# Minibinder mutations against Sec8

The target is exocyst complex component Sec8 from asterids, possibly a single domain of it.

Target sequence: MATREYLEDQDAEEPDDYVISLITQITRRDEVIAPFIAPTKRNYVFGGICAVASHASIKALAEMKQINLFGVQQICRNTIALEQALSAIPSIDSESVQTKLDHVRTYYELLNLPVEALFAFITEHDSLFTPIEYYNLLKVQVPGREVPDDAKARMADILPV

Starting binder sequence: MSPEERERRRREALFSPEGLRRFQEEAARRLAERPGNLGEALQIILEVWDERGAEELERLRRR

This is the structural model for those sequences.
């Protein structure tokens, strides 16, 4: 599966089926281990799962050919569903889960900004995402996936090396 | 050993400090080698979970 596209022609009301399936599998594994594994180890494991989910969701934009407004909404819906499932695990640090998955939603919602608002955001929050992560936001929005030289230069002036 | 004891030892082996470290290392290796999205990444984690549990128990049996 080399390429992903999120081109929705309307707002869907449910998470993607694959997300629902993964939530079920995660919940089943927690039910099996919950009586036998200390809460701190469960928090560590599910915090690690959450961190992987956050990183993978942001990294996926690098491989994405196209995405539209409804696609952004669908990705955000998927992360909300995962957040709700992980936060329902007893003794979990739900604030940590929320923080990690809010990071994904913040990232994808930047695609809804006009280019000037995006650069203002990057200037004010230069450490929130890495330079390559910010570059990928510009890249997915342009035809041919080539960021113009003036936008590249402008980004280099704002971001740390 | 009884089925209950085997399952207990499997869980203890997987979630021991060394078992968890090996879990994280294998997961990181597989994740770094593949282009991935949320679904692929989480599926890799679940596969490593199942495989490491079995391998950690087998490692203890051989000692």
């Amino acid at each position: 599966m080399a390429t992903r596209e999120y081109l929705e022609d309307q707002d869907a009301e449910e998470p993607d089926d694959y997300v629902i399936s993964l939530i079920t599998q995660i919940t089943r594994r927690d039910e099996v281990i919950a009586p036998f594994i200390a809460p701190t180890k469960r928090n560590y494991v599910f915090g690690g799962i959450c961190a992987v989910a956050s990183h993978a969701s942001i990294k996926a934009l690098a491989e994405m050919k196209q995405i539209n407004l409804f696609g952004v909404q669908q990705i955000c819906r998927n992360t909300i569903a995962l957040e709700q499932a992980l936060s329902a695990i007893p003794s979990i640090d739900s604030e940590s889960v929320q923080t990690k998955l809010d990071h994904v939603r913040t990232y994808y919602e930047l695609l809804n900004l006009p280019v000037e608002a995006l650069f203002a955001f990057i200037t004010e929050h230069d450490s929130l995402f890495t330079p390559i992560e910010y570059y990928n936001l510009l890249k997915v929005q342009v035809p041919g996936r080539e960021v113009p030289d003036d936008a590249k230069a402008r980004m280099a002036d704002i971001l740390p090396v | 050993m009884s089925p209950e004891e085997r399952e207990r030892r499997r869980r203890e082996a997987l979630f021991s400090p060394e078992g968890l470290r090996r879990f994280q290392e294998e997961a990181a290796r597989r994740l770094a080698e593949r282009p991935g999205n949320l679904g692929e990444a989480l599926q890799i984690i679940l596969e490593v979970w199942d495989e490491r549990g079995a391998e950690e128990l087998e490692r203890l049996r051989r000692r």

All structures and binding outcomes here come from computational prediction, not from measurement.

## Round 1: N37E+L38N

The binder's loop residue N37 only grazes target A56 and A60, while L38, on helix 3, rests against target Y18 and A53. The double mutant ranks worse and is dropped. The model cannot place it reliably. Putting a polar amide on a hydrophobic patch is a plausible cause, but the new glutamate may share the blame.

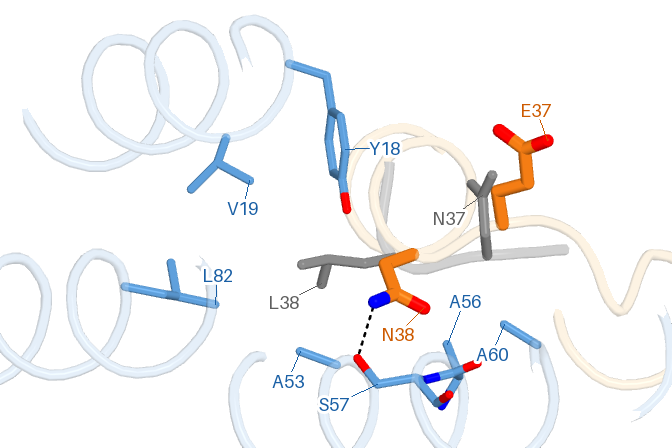
N37E+L38N near target Y18, A53, A56 and A60, with old side chains in gray, new ones in orange and target residues in blue. In every panel, a dashed line is a polar contact in that particular model; only those that persist from model to model count as bonds in the text.

## Round 2: L38G

This mutation removes the binder side chain that meets target Y18 and A53. It is predicted to be harmful, and leucine stays. Again no dependable binding mode emerges. Glycine offers no side chain to bury and tends to loosen helices, and either could explain the loss.

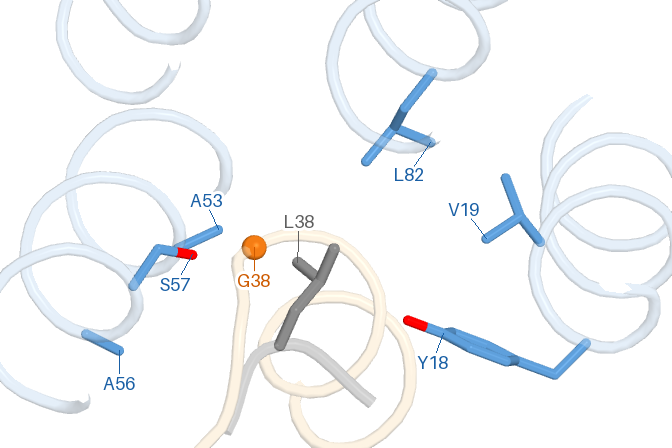
L38G beside target Y18, V19 and A53.

## Round 3: L42F

Binder L42, on helix 3, lies against target L22. With phenylalanine the design ranks about the same, so the mutation is not kept. The ring reaches target L22, I26, I49, C50 and A53, while binder Q24 stops packing with target Y44. The site seems to have room for a larger hydrophobe without rewarding it.

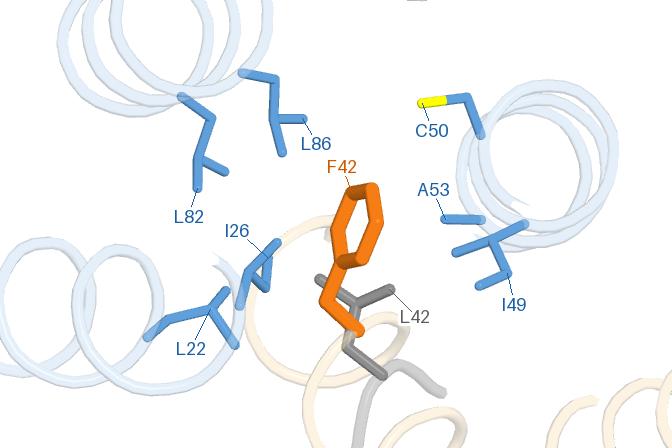
L42F among target L22, I26, I49, C50 and A53.

## Round 4: D50W

On helix 3, binder D50 forms a salt bridge with target R29. The tryptophan variant is inferior by the score and is set aside. Its position on the target is uncertain. Losing the charge pair probably matters, although the indole's bulk could also interfere.

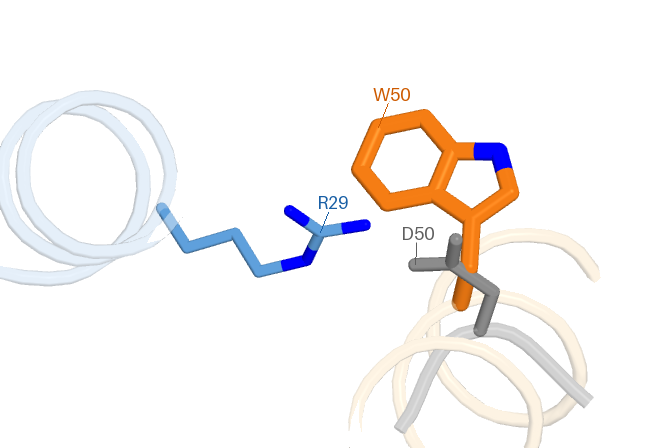
D50W and target R29, with the variant overlaid on the earlier design's pose.

## Round 5: L31H+Q43L

Binder L31, on helix 2, contacts target V52, and Q43, on helix 3, only brushes target L22 and Q25. Together the mutations are predicted to be harmful, and neither is kept. There is no trustworthy pose to inspect. Histidine may be too polar a partner for valine, but its effect cannot be separated from that of Q43L.

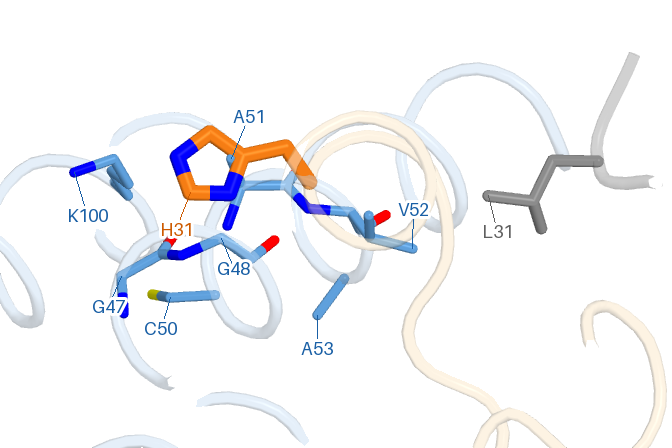
L31H near target A51, V52 and A53, with the variant overlaid on the earlier design's pose.

## Round 6: P35I+L38Y

Binder P35 sits in a loop against target E63, and L38 meets target Y18 and A53. The pair ranks worse, leaving the starting sequence as the working design. The model finds no convincing placement. Tyrosine may be too bulky here, or the loop may need proline's rigidity.

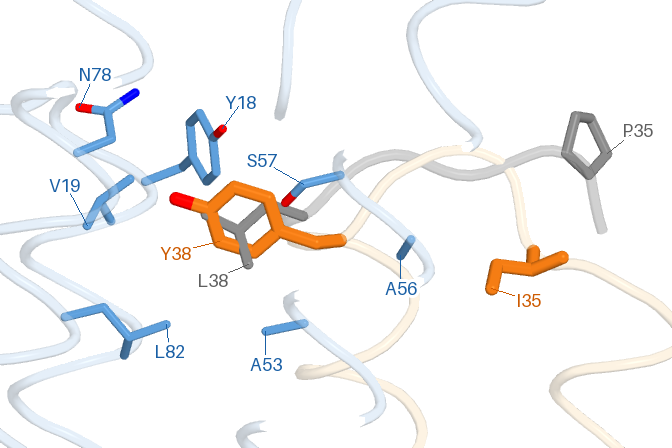
P35I+L38Y with target Y18, A53, A56 and S57.

## Round 7: L46F

Binder L46, on helix 3, leans on target Q25 and R29. Phenylalanine is far superior by the score, and this variant becomes the working design.

The ring keeps both partners and adds target I26. Elsewhere, binder R11, E12 and L20 gain contacts with target V32, F36 and K41, respectively. A broad, flat ring likely covers the isoleucine and the nonpolar stems of glutamine and arginine more fully than leucine does.

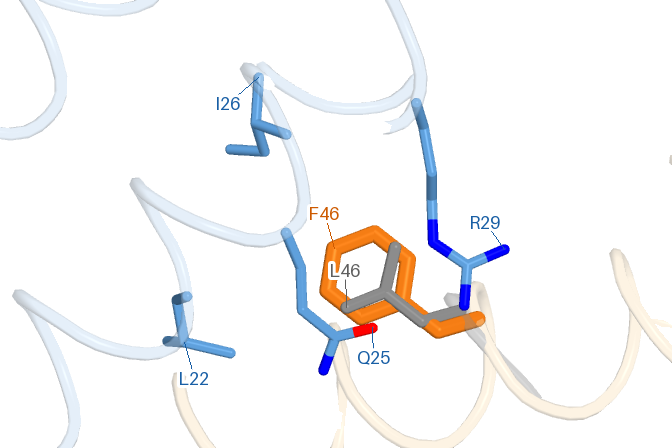
L46F against target L22, Q25, I26 and R29.

## Round 8: Q24L

From helix 2, binder Q24 both lies against target Y44 and hydrogen-bonds to it. The mutation is predicted to be harmless but brings no gain, so glutamine stays. Leucine retains the packing, and binder R11 gains a hydrogen bond to the backbone of target V32. The bond to the tyrosine appears dispensable.

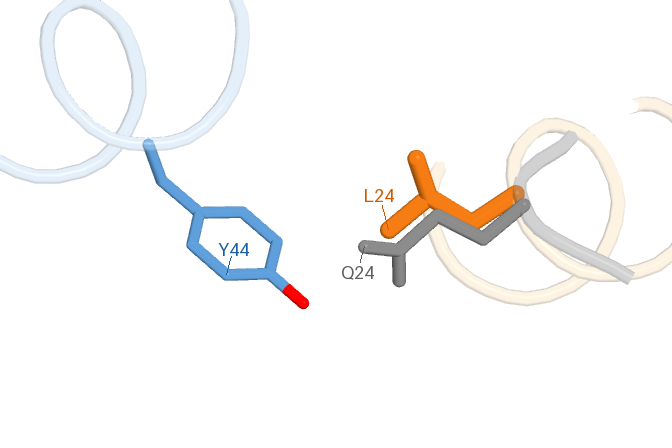
Q24L next to target Y44.

## Round 9: N37P+F46L

In the working design, binder N37 touches target A2, and F46 covers target Q25, I26 and R29. This combination ranks worse and is discarded. The binder shifts, bringing P37 to target Y6 and I75, and L46 to target L22, I26 and R29. Given round 7, giving up the ring is a likely cost, though proline may also reshape the loop.

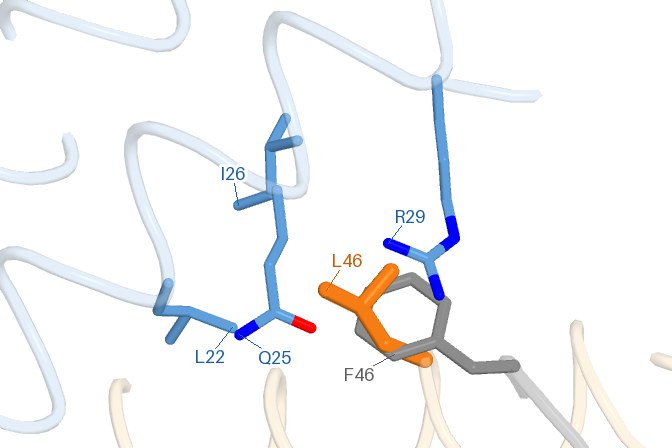
F46L with target L22, Q25, I26 and R29.

## Round 10: F15L+L20I

Binder F15, on helix 1, nestles among target I33, I37 and V45 and makes a backbone hydrogen bond with target K41. Binder L20, on helix 2, contacts target K41 and Y44. The variant is inferior by the score and is not adopted.

L15 meets target I33, F36 and I37 but loses V45 and the hydrogen bond, while I20 trades target K41 for V45. Leucine may underfill the ring's site, although either mutation could be responsible.

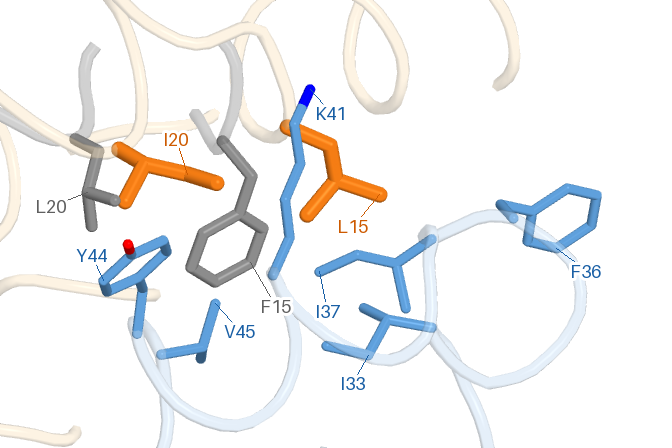
F15L+L20I among target I33, F36, I37, K41, Y44 and V45.

## Round 11: R11W+G53D

Binder R11, on helix 1, lies across target V32, I33 and F36, whereas G53, on helix 3, has no consistent target contact. The pair is predicted to be helpful, and both mutations join L46F in the working design.

W11 keeps the arginine's partners and adds target I37, and binder E7 now reaches target F36. An indole plausibly suits this hydrophobic patch better than a charged side chain. D53 has no steady partner either, but it might stabilize the binder's helix, so neither mutation can take sole credit.

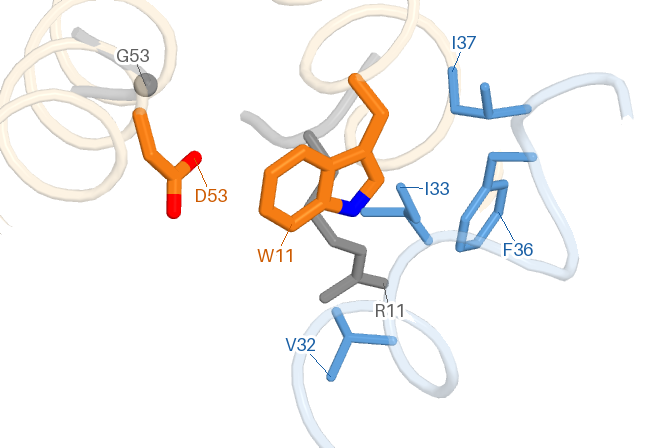
R11W+G53D, with target V32, I33, F36 and I37.

## Round 12: L38I

Binder L38 now contacts target Y18, L22 and A53. Its isomer ranks worse, so leucine is retained. I38 keeps target Y18 and A53 but exchanges L22 for L82. Since the size and hydrophobicity are similar, this site probably selects for shape as well.

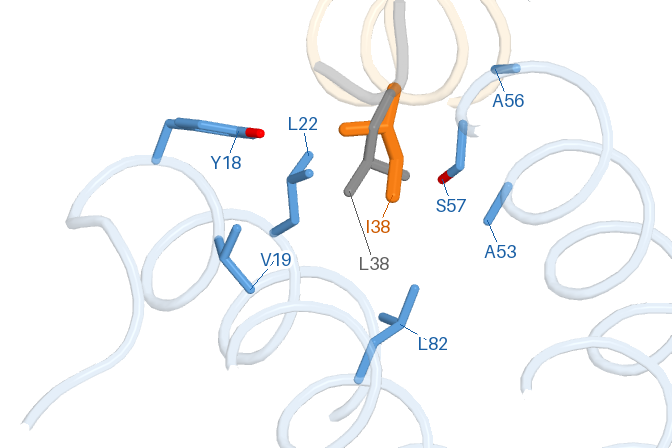
L38I near target Y18, L22, A53 and L82.

## Round 13: E12N

Binder E12, on helix 1, makes only glancing contact with target F36 and I37. The ranking is essentially unchanged, and the mutation is not carried forward. Asparagine is just as peripheral, suggesting that this position and its charge contribute little.

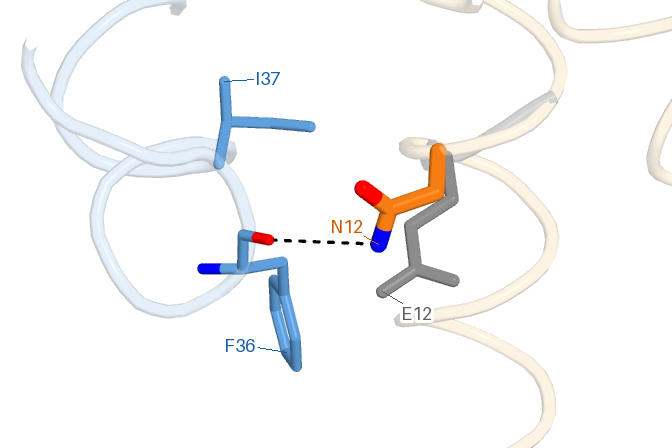
E12N beside target F36 and I37.

## Round 14: L42S+F46L

Binder L42 sits among target L22, V52 and A53, one helical turn from F46, which covers target Q25, I26 and R29. The double mutant is far inferior by the score and is dropped.

S42 touches only target L22, L46 misses target I26, and binder L31 loses target V52. Shrinking both side chains likely hollows out the hydrophobic interface, and a new hydrogen bond from binder Q43 to target Q25 does not compensate.

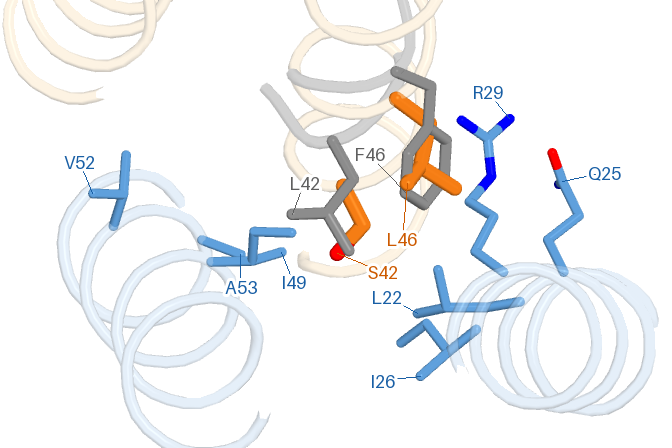
L42S+F46L with target L22, Q25, I26, R29, V52 and A53.

## Round 15: F15Q

Binder F15 is surrounded by target I33, I37, K41 and V45. Glutamine is predicted to be very harmful, so the ring stays. The model no longer settles on a pose. This single mutation suggests that F15 is a hydrophobic anchor that a polar amide cannot replace, consistent with round 10.

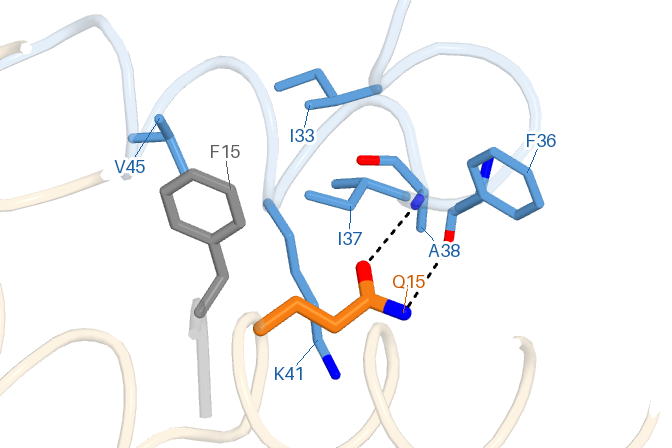
F15Q among target I33, I37, K41 and V45.

## Round 16: F46D

An acid replaces the binder ring that lies over target Q25, I26 and R29. The design ranks far worse and is not kept. D46 forms a salt bridge and a backbone hydrogen bond with target R29, but leaves Q25 and I26, while binder L38 loses target Y18 and L22. Charge pairing seems a poor substitute for nonpolar coverage here.

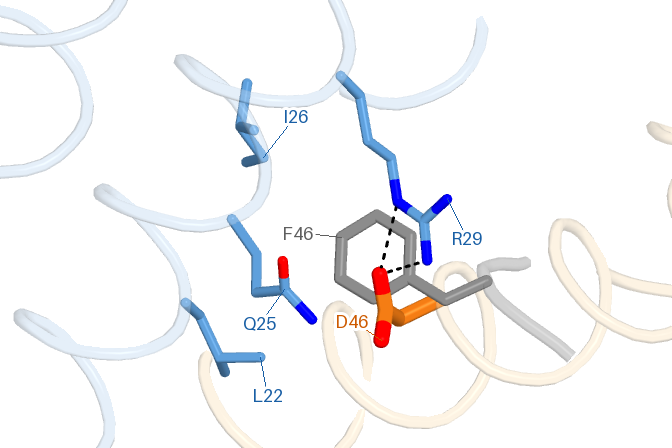
F46D near target Q25, I26 and R29.

## Round 17: I45M+F46V

On helix 3, binder I45 contacts target I49 and V52, next to F46 and its target partners Q25, I26 and R29. These mutations are predicted to be harmful, and the working design stands.

M45 keeps the same partners, but V46 reaches only target I26, and binder L38 again leaves target Y18 and L22. The small valine is the likelier cause, in line with the other variants at 46, though methionine is not tested alone.

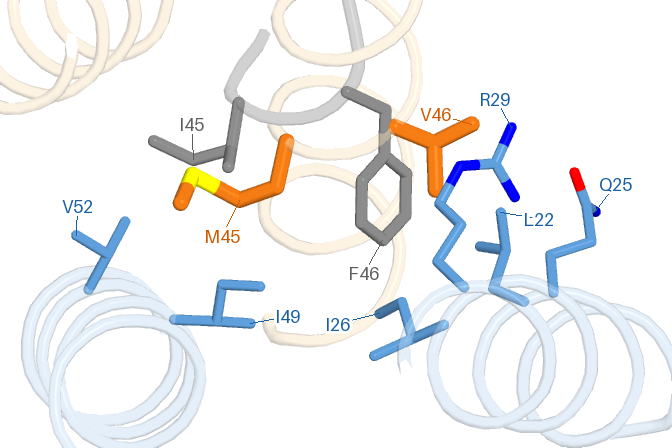
I45M+F46V with target Q25, I26, R29, I49 and V52.

## Final design and what Sec8 favors

The best design carries R11W+L46F+G53D. It ranks far better than the start, and its interface is predicted with confidence.

Final binder sequence: MSPEERERRRWEALFSPEGLRRFQEEAARRLAERPGNLGEALQIIFEVWDERDAEELERLRRR

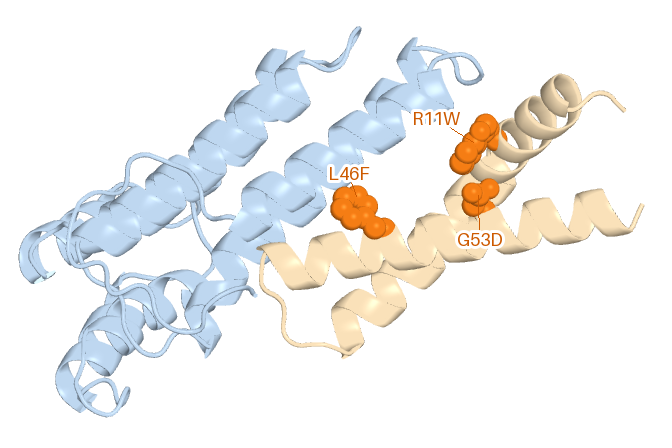
The final complex, with the target in pale blue, the binder in pale orange and side chains that differ from the start as orange spheres.

The predictions favor large aromatic side chains at binder position 46, over target Q25, I26 and R29, and at 15, among target I33, I37, K41 and V45. Tryptophan at 11, against target V32, I33, F36 and I37, also looks favorable, though it is only tested together with G53D.

Along helix 3, they favor leucine specifically at binder 38, leucine or phenylalanine at 42, and aspartate over tryptophan at 50, opposite target R29. Binder L20, L31, I45 and W49 add hydrophobic contact but are never varied alone. Positions 12 and 24 tolerate the substitutions tried.

The changes to avoid, according to the predictions, are smaller or polar side chains at the binder's hydrophobic anchors 15, 38 and 46, even when they offer a new salt bridge.